Q: The target is an HNH domain-containing protein, possibly just one domain of it: MKSIIPGEDDKRCFICQKYGPEHVHHCLHGPYRWLADKYGLTVHLCVSCHMLLHDKGRYDRELEALAQEAFESKYSHEEFMQIFQKNWR
The starting nanobody, numbered sequentially, is: QVQLQESGGGLVQAGGSLRLSCAASGTSSRIFVMGWYRQAPGKEREFVATILEDGGANYADSVKGRFTISRDNAKNTVYLQMNSLKPEDTAVYYCAVLLLTSLFKRYWGQGTQVTVSS

A: Every structure and outcome here is computed, and no binding has been measured.

Q: What do Thr50Arg and Asp54Glu in CDR2, with Leu103Phe in CDR3, do?

A: On the target, Thr50 touches Cys16, Asp54 forms a salt bridge with Arg58 and a backbone hydrogen bond to Tyr59, and Leu103 meets Pro6 and Glu69. The design is far inferior by the score, with no reliable binding mode. All three side chains grow, so crowding is plausible, but none can be singled out.

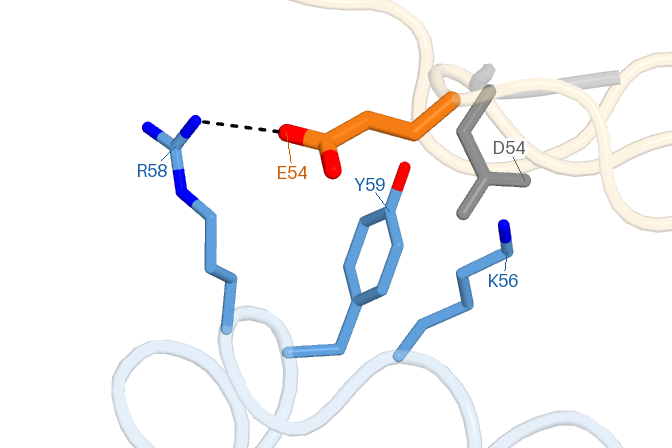
Asp54Glu near target Lys56, Arg58 and Tyr59, with the old side chain gray, the new one orange and target residues blue. Each close-up shows one of several predicted models, with close polar atoms joined by dashes; only those that persist from model to model count as bonds in the text.

Q: And Val33Ile in CDR1?

A: Val33 rests against target Ile15. The mutation is predicted to be deleterious. Isoleucine also reaches target Cys16, but Asp54 loses its hydrogen bond and Leu103 leaves target Glu69. The extra methyl group may nudge the other loops out of place.

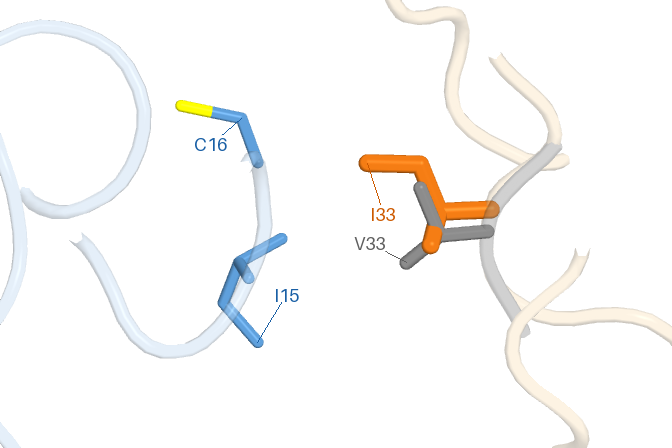
Val33Ile beside target Ile15 and Cys16.

Q: What about Arg106Asp in CDR3?

A: Arg106 hydrogen-bonds to the backbone of target Phe14 and Ile15 and lies along Gln17, all in one loop. The design comes out far behind in the prediction, and its placement is uncertain. Aspartate is short and cannot donate hydrogen bonds to backbone carbonyls, which probably explains the loss.

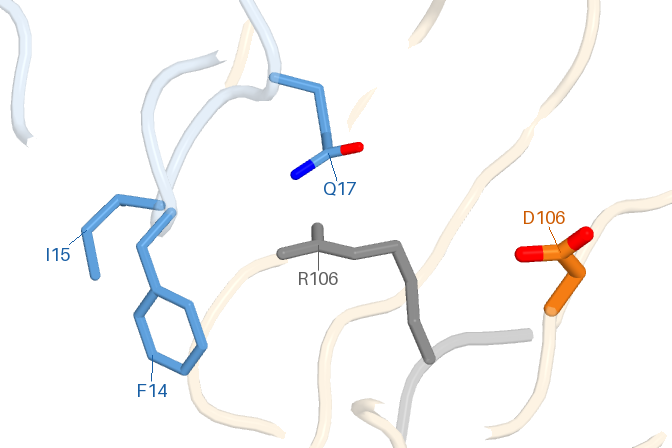
Arg106Asp laid onto the parent's pose, near target Phe14, Ile15 and Gln17.

Q: How do Thr50Ser and Glu53Ala in CDR2 fare with Leu100Trp in CDR3?

A: Thr50 contacts target Cys16, Glu53 grazes target Tyr59, and Leu100 sits against target Glu62. The combination underperforms in silico. Serine only skims Cys16, Ala53 gains a backbone hydrogen bond to Tyr59, and tryptophan keeps the Glu62 contact. However, binder Phe104 loses target Phe14 and Glu62, and Leu103 loses Glu69. The bulky indole may displace its neighbors, though it is not tested alone.

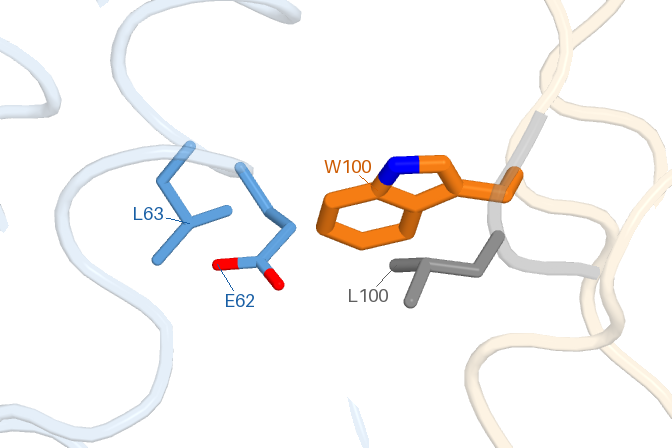
Leu100Trp beside target Glu62 and Leu63.

Q: What happens with Arg106Gln?

A: It replaces the arginine bonded to the target's Phe14 and Ile15 backbone. This is expected to be a much weaker binder. Glutamine merely brushes target Gln17, and those bonds vanish. Polarity apparently cannot replace arginine's reach and charge.

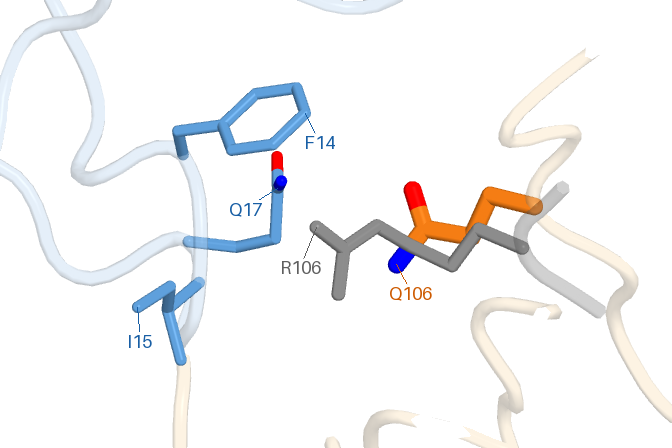
Arg106Gln near target Phe14, Ile15 and Gln17.

Q: And Arg106Phe?

A: The same backbone bonds and Gln17 contact are at stake. The design falls far behind the parent in the prediction, without a dependable pose. A phenyl ring supplies bulk but no hydrogen-bond donors, so size alone seems insufficient.

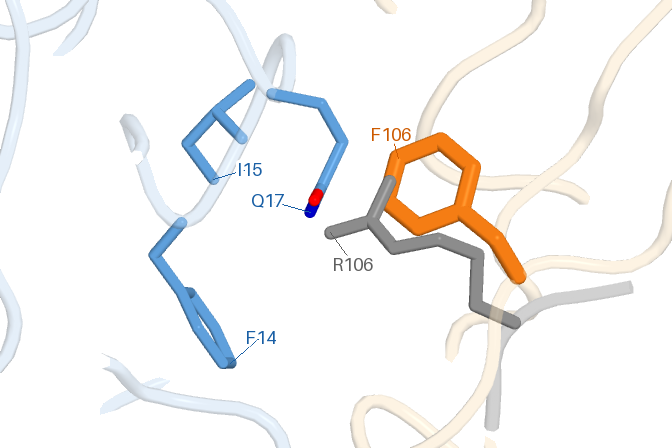
Arg106Phe near target Phe14, Ile15 and Gln17.

Q: What about Asn58Val and Tyr59Glu in CDR2, plus Thr101Ala in CDR3?

A: Binder Asn58 hydrogen-bonds to target Ser48, while binder Tyr59 and Thr101 have no lasting target contact. This design outperforms the parent in silico and takes its place. Valine nestles against target Ser48 and Leu52, and the other two positions still make no consistent contact. Binder Glu53 settles against target Tyr59, while Ser102 loses some contact with Glu69. A nonpolar side chain may suit this helical patch, but the credit belongs to the set.

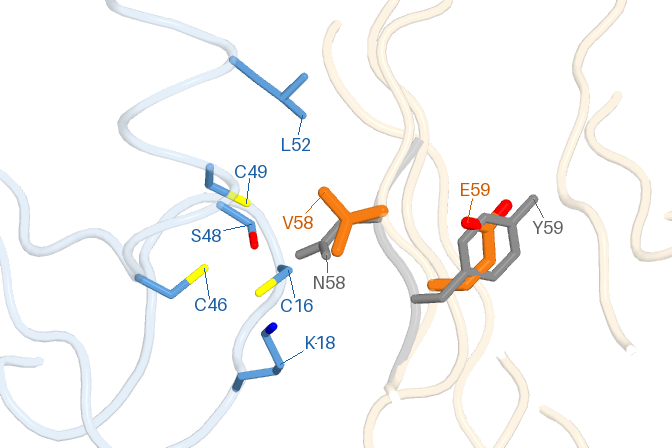
Asn58Val and Tyr59Glu, with target Cys16, Lys18, Cys46, Ser48, Cys49 and Leu52.

Q: What does Gly56Val in CDR2 do alongside Phe104Leu and Arg106Asn in CDR3?

A: Gly56 grazes target Leu52, Phe104 sits among target Phe14, Glu62, Leu63 and Leu66, and Arg106 holds the target loop's backbone. The set is predicted to be strongly deleterious, and no trustworthy pose emerges. Losing arginine could suffice, judging by its single substitutions, so little can be concluded about the others.

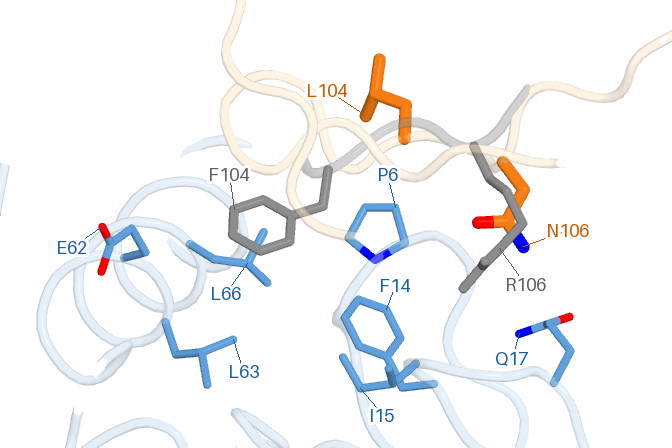
Phe104Leu and Arg106Asn laid onto the parent's pose, near target Phe14, Ile15, Gln17, Glu62, Leu63 and Leu66.

Q: How about Phe32Val and Val33Ala in CDR1, with Leu98Met in CDR3?

A: On the target, Phe32 touches Ile15, Leu53 and Tyr59, Val33 touches Ile15, and Leu98 touches Phe14. The design is superior by the score and becomes the parent. Val32 keeps Ile15 and Tyr59, Ala33 only skims Ile15, and Met98 now rests on it.

The pose shifts too. Binder Leu52 trades target Tyr59 for Cys49, Glu53 hydrogen-bonds to that tyrosine, and Tyr37 loses some contact with Cys16. Binder Arg30 gives up its salt bridge with target Glu62 and approaches the like-charged Arg58. Smaller CDR1 side chains may let the nanobody seat better, although no mutation is isolated.

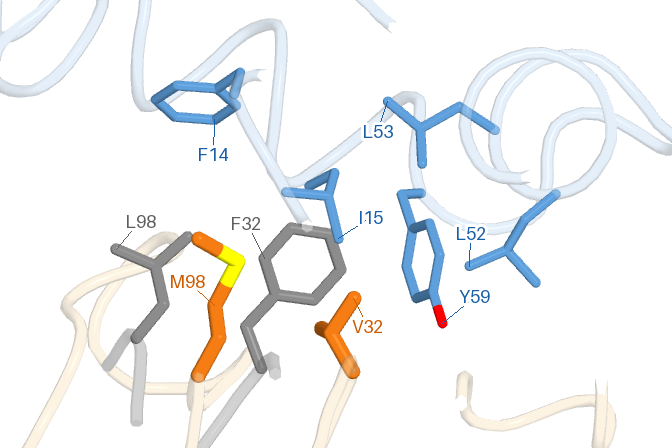
Phe32Val and Leu98Met, with target Phe14, Ile15, Leu52, Leu53 and Tyr59.

Q: And Ala57Thr in CDR2?

A: Ala57 has no persistent contact with the target. The mutation is predicted to be beneficial and is carried into the new parent. Threonine just brushes target Ser48, too little to explain the gain.

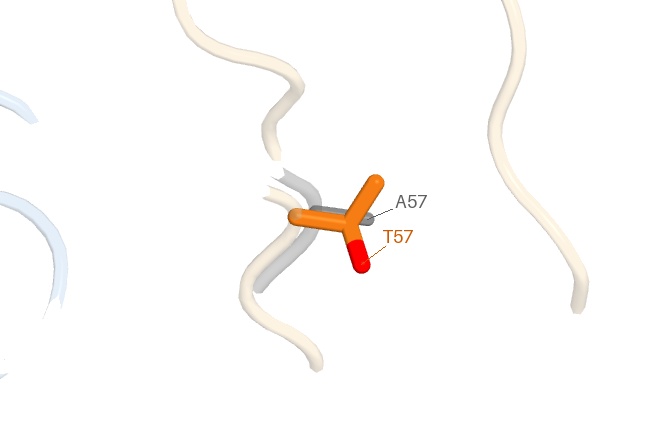
Ala57Thr, with no target residue close enough to be drawn.

Q: What comes of Asp54Leu, Val58His and Arg106Trp?

A: In this parent, Asp54 touches target Leu52, Val58 touches target Lys18, and Arg106 keeps its backbone bonds. The design underperforms badly in silico, and its docking is unresolved. Tryptophan probably cannot reproduce arginine's bonds, which may mask any effect of the CDR2 mutations.

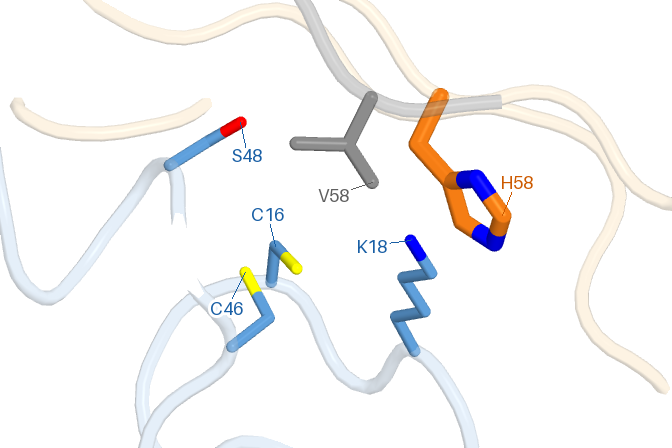
Val58His near target Cys16, Lys18, Cys46 and Ser48.

Q: What about Asp54Arg, Val58Leu and Phe104Leu?

A: Asp54 and Val58 meet target Leu52 and Lys18, while Phe104 is surrounded by target Phe14, Tyr59, Glu62, Leu63 and Leu66. The prediction is a far weaker binder with no credible pose, even with Arg106 intact. Leucine may underfill the ring's pocket, or the new arginine may repel target Arg58; the causes cannot be separated.

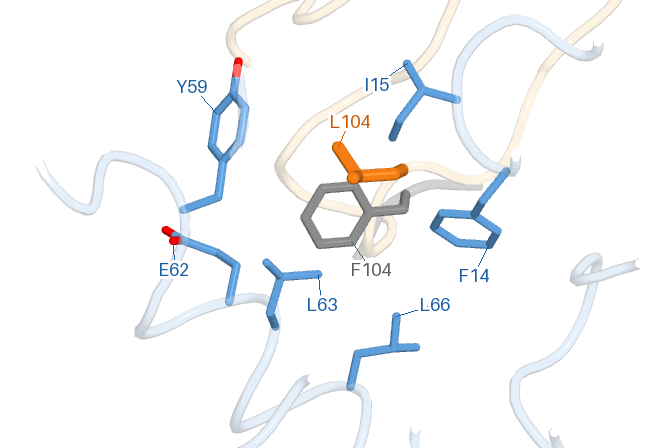
Phe104Leu laid onto the parent's pose, among target Phe14, Ile15, Tyr59, Glu62, Leu63 and Leu66.

Q: What does Arg30Ser in CDR1 do?

A: Binder Arg30 lies near target Arg58, positive beside positive. The design is greatly inferior by the score, with no settled placement. The contacts do not explain this, since removing a like charge would ordinarily help.

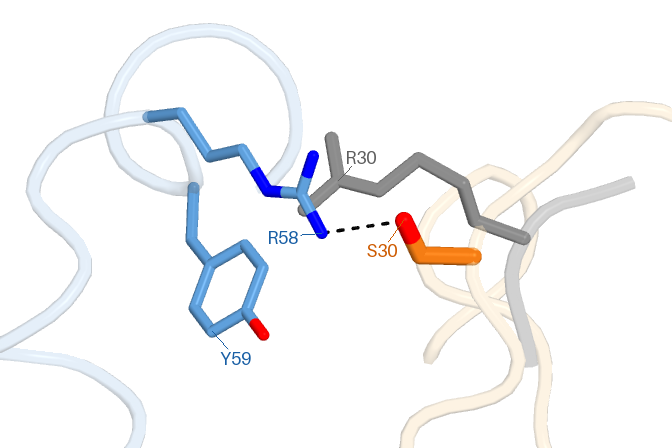
Arg30Ser near target Arg58 and Tyr59.

Q: And Thr50Met?

A: Thr50 still lies against target Cys16. The mutation is predicted to be severely deleterious, leaving the pose undetermined. Methionine may be too long for this spot. With the earlier arginine and serine designs, both carrying other mutations, this suggests a close fit for threonine.

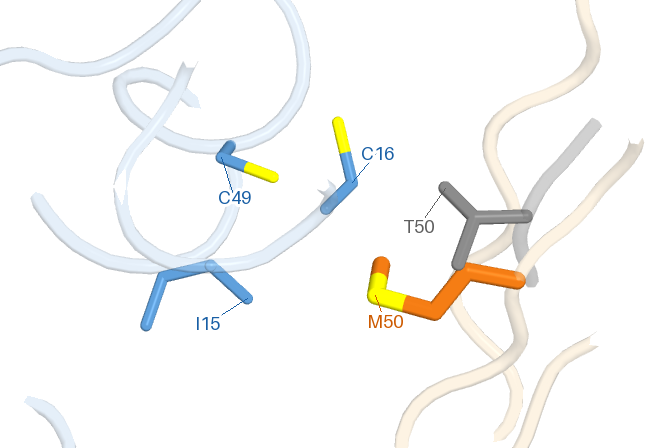
Thr50Met near target Ile15, Cys16 and Cys49.

Q: How do Val32Thr, Leu52Tyr and Leu103Ile fare, one in each CDR?

A: Val32 contacts target Ile15 and Tyr59, and binder Leu52 contacts target Ser48, Cys49 and Leu52. Leu103 lies along target Glu62, Ala65 and Leu66. Together they come out far behind in the prediction, with no convincing arrangement. Added polarity, extra bulk or altered branching could each disturb these largely nonpolar contacts.

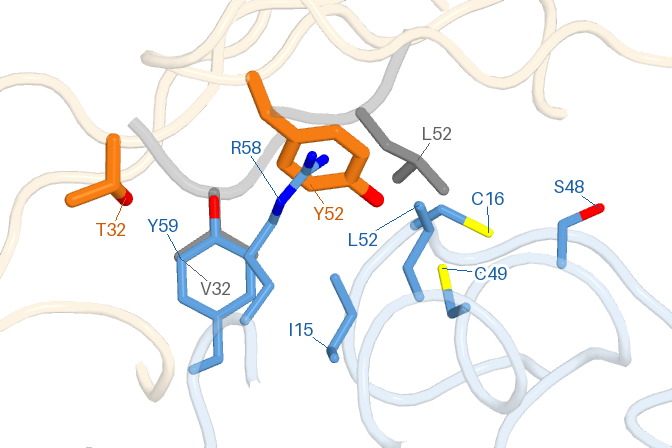
Leu52Tyr and Val32Thr, with target Ile15, Cys16, Ser48, Cys49, Leu52, Arg58 and Tyr59.

Q: What about Asp54Asn, Leu100Thr and Phe104Arg?

A: Asp54 touches target Leu52, Leu100 spans target Tyr59 and Glu62, and Phe104 fills its pocket by target Phe14, Leu63 and Leu66. The design is expected to bind more weakly than the parent. Asparagine keeps Leu52, threonine retains only Tyr59, and Arg104 forms a salt bridge with target Glu69 instead of filling the pocket. Binder Glu53 pairs with target Arg58, and Leu103 swaps target Ala65 for Leu63. Exposed salt bridges probably fail to repay the lost hydrophobic burial.

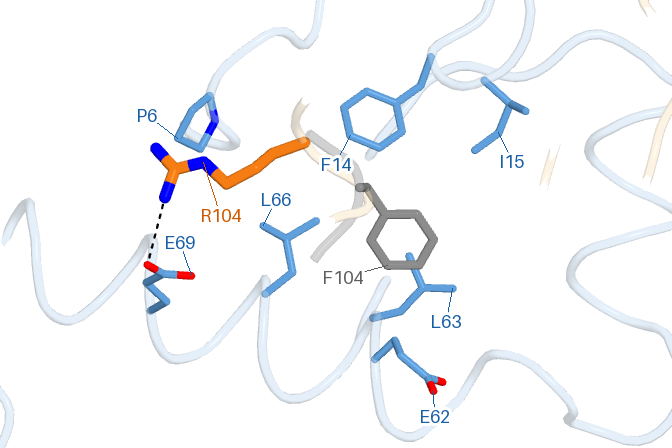
Phe104Arg, with target Phe14, Ile15, Glu62, Leu63, Leu66 and Glu69.

Q: Which design is best overall?

A: The one carrying Phe32Val, Val33Ala, Ala57Thr, Asn58Val, Tyr59Glu, Leu98Met and Thr101Ala. It far outperforms the start in silico, with a confidently predicted interface: QVQLQESGGGLVQAGGSLRLSCAASGTSSRIVAMGWYRQAPGKEREFVATILEDGGTVEADSVKGRFTISRDNAKNTVYLQMNSLKPEDTAVYYCAVMLLASLFKRYWGQGTQVTVSS

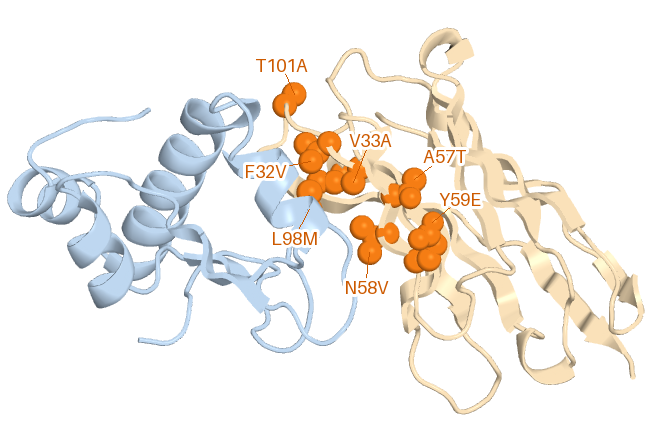
The final complex, with the target pale blue, the binder pale orange and side chains that differ from the start as orange spheres.

Q: What does this target want from a binder?

A: The predictions favor a grip on the target's Phe14 to Lys18 loop and the adjacent helices. Arg106 has the firmest support, apparently as a long, charged donor to the loop's backbone. Thr50 fits against target Cys16, helped by framework Tyr37 and Phe47, while framework Glu44 and Asp61 pair with target Arg12 and Lys18.

On the helices, they favor nonpolar side chains: aromatic Phe104 in the pocket by target Leu63 and Leu66, leucines at binder 100 and 103 nearby, and binder Leu52 against target Cys49. Small residues at binder 32 and 33 and valine at 58 also appear to suit, though this evidence comes from combined mutations. Thr57 and Arg30 are favored for reasons the contacts leave unclear.

The predictions argue against replacing Arg106 or Arg30, enlarging binder position 33 or 50 and, more tentatively, trading Phe104's buried ring for a surface charge.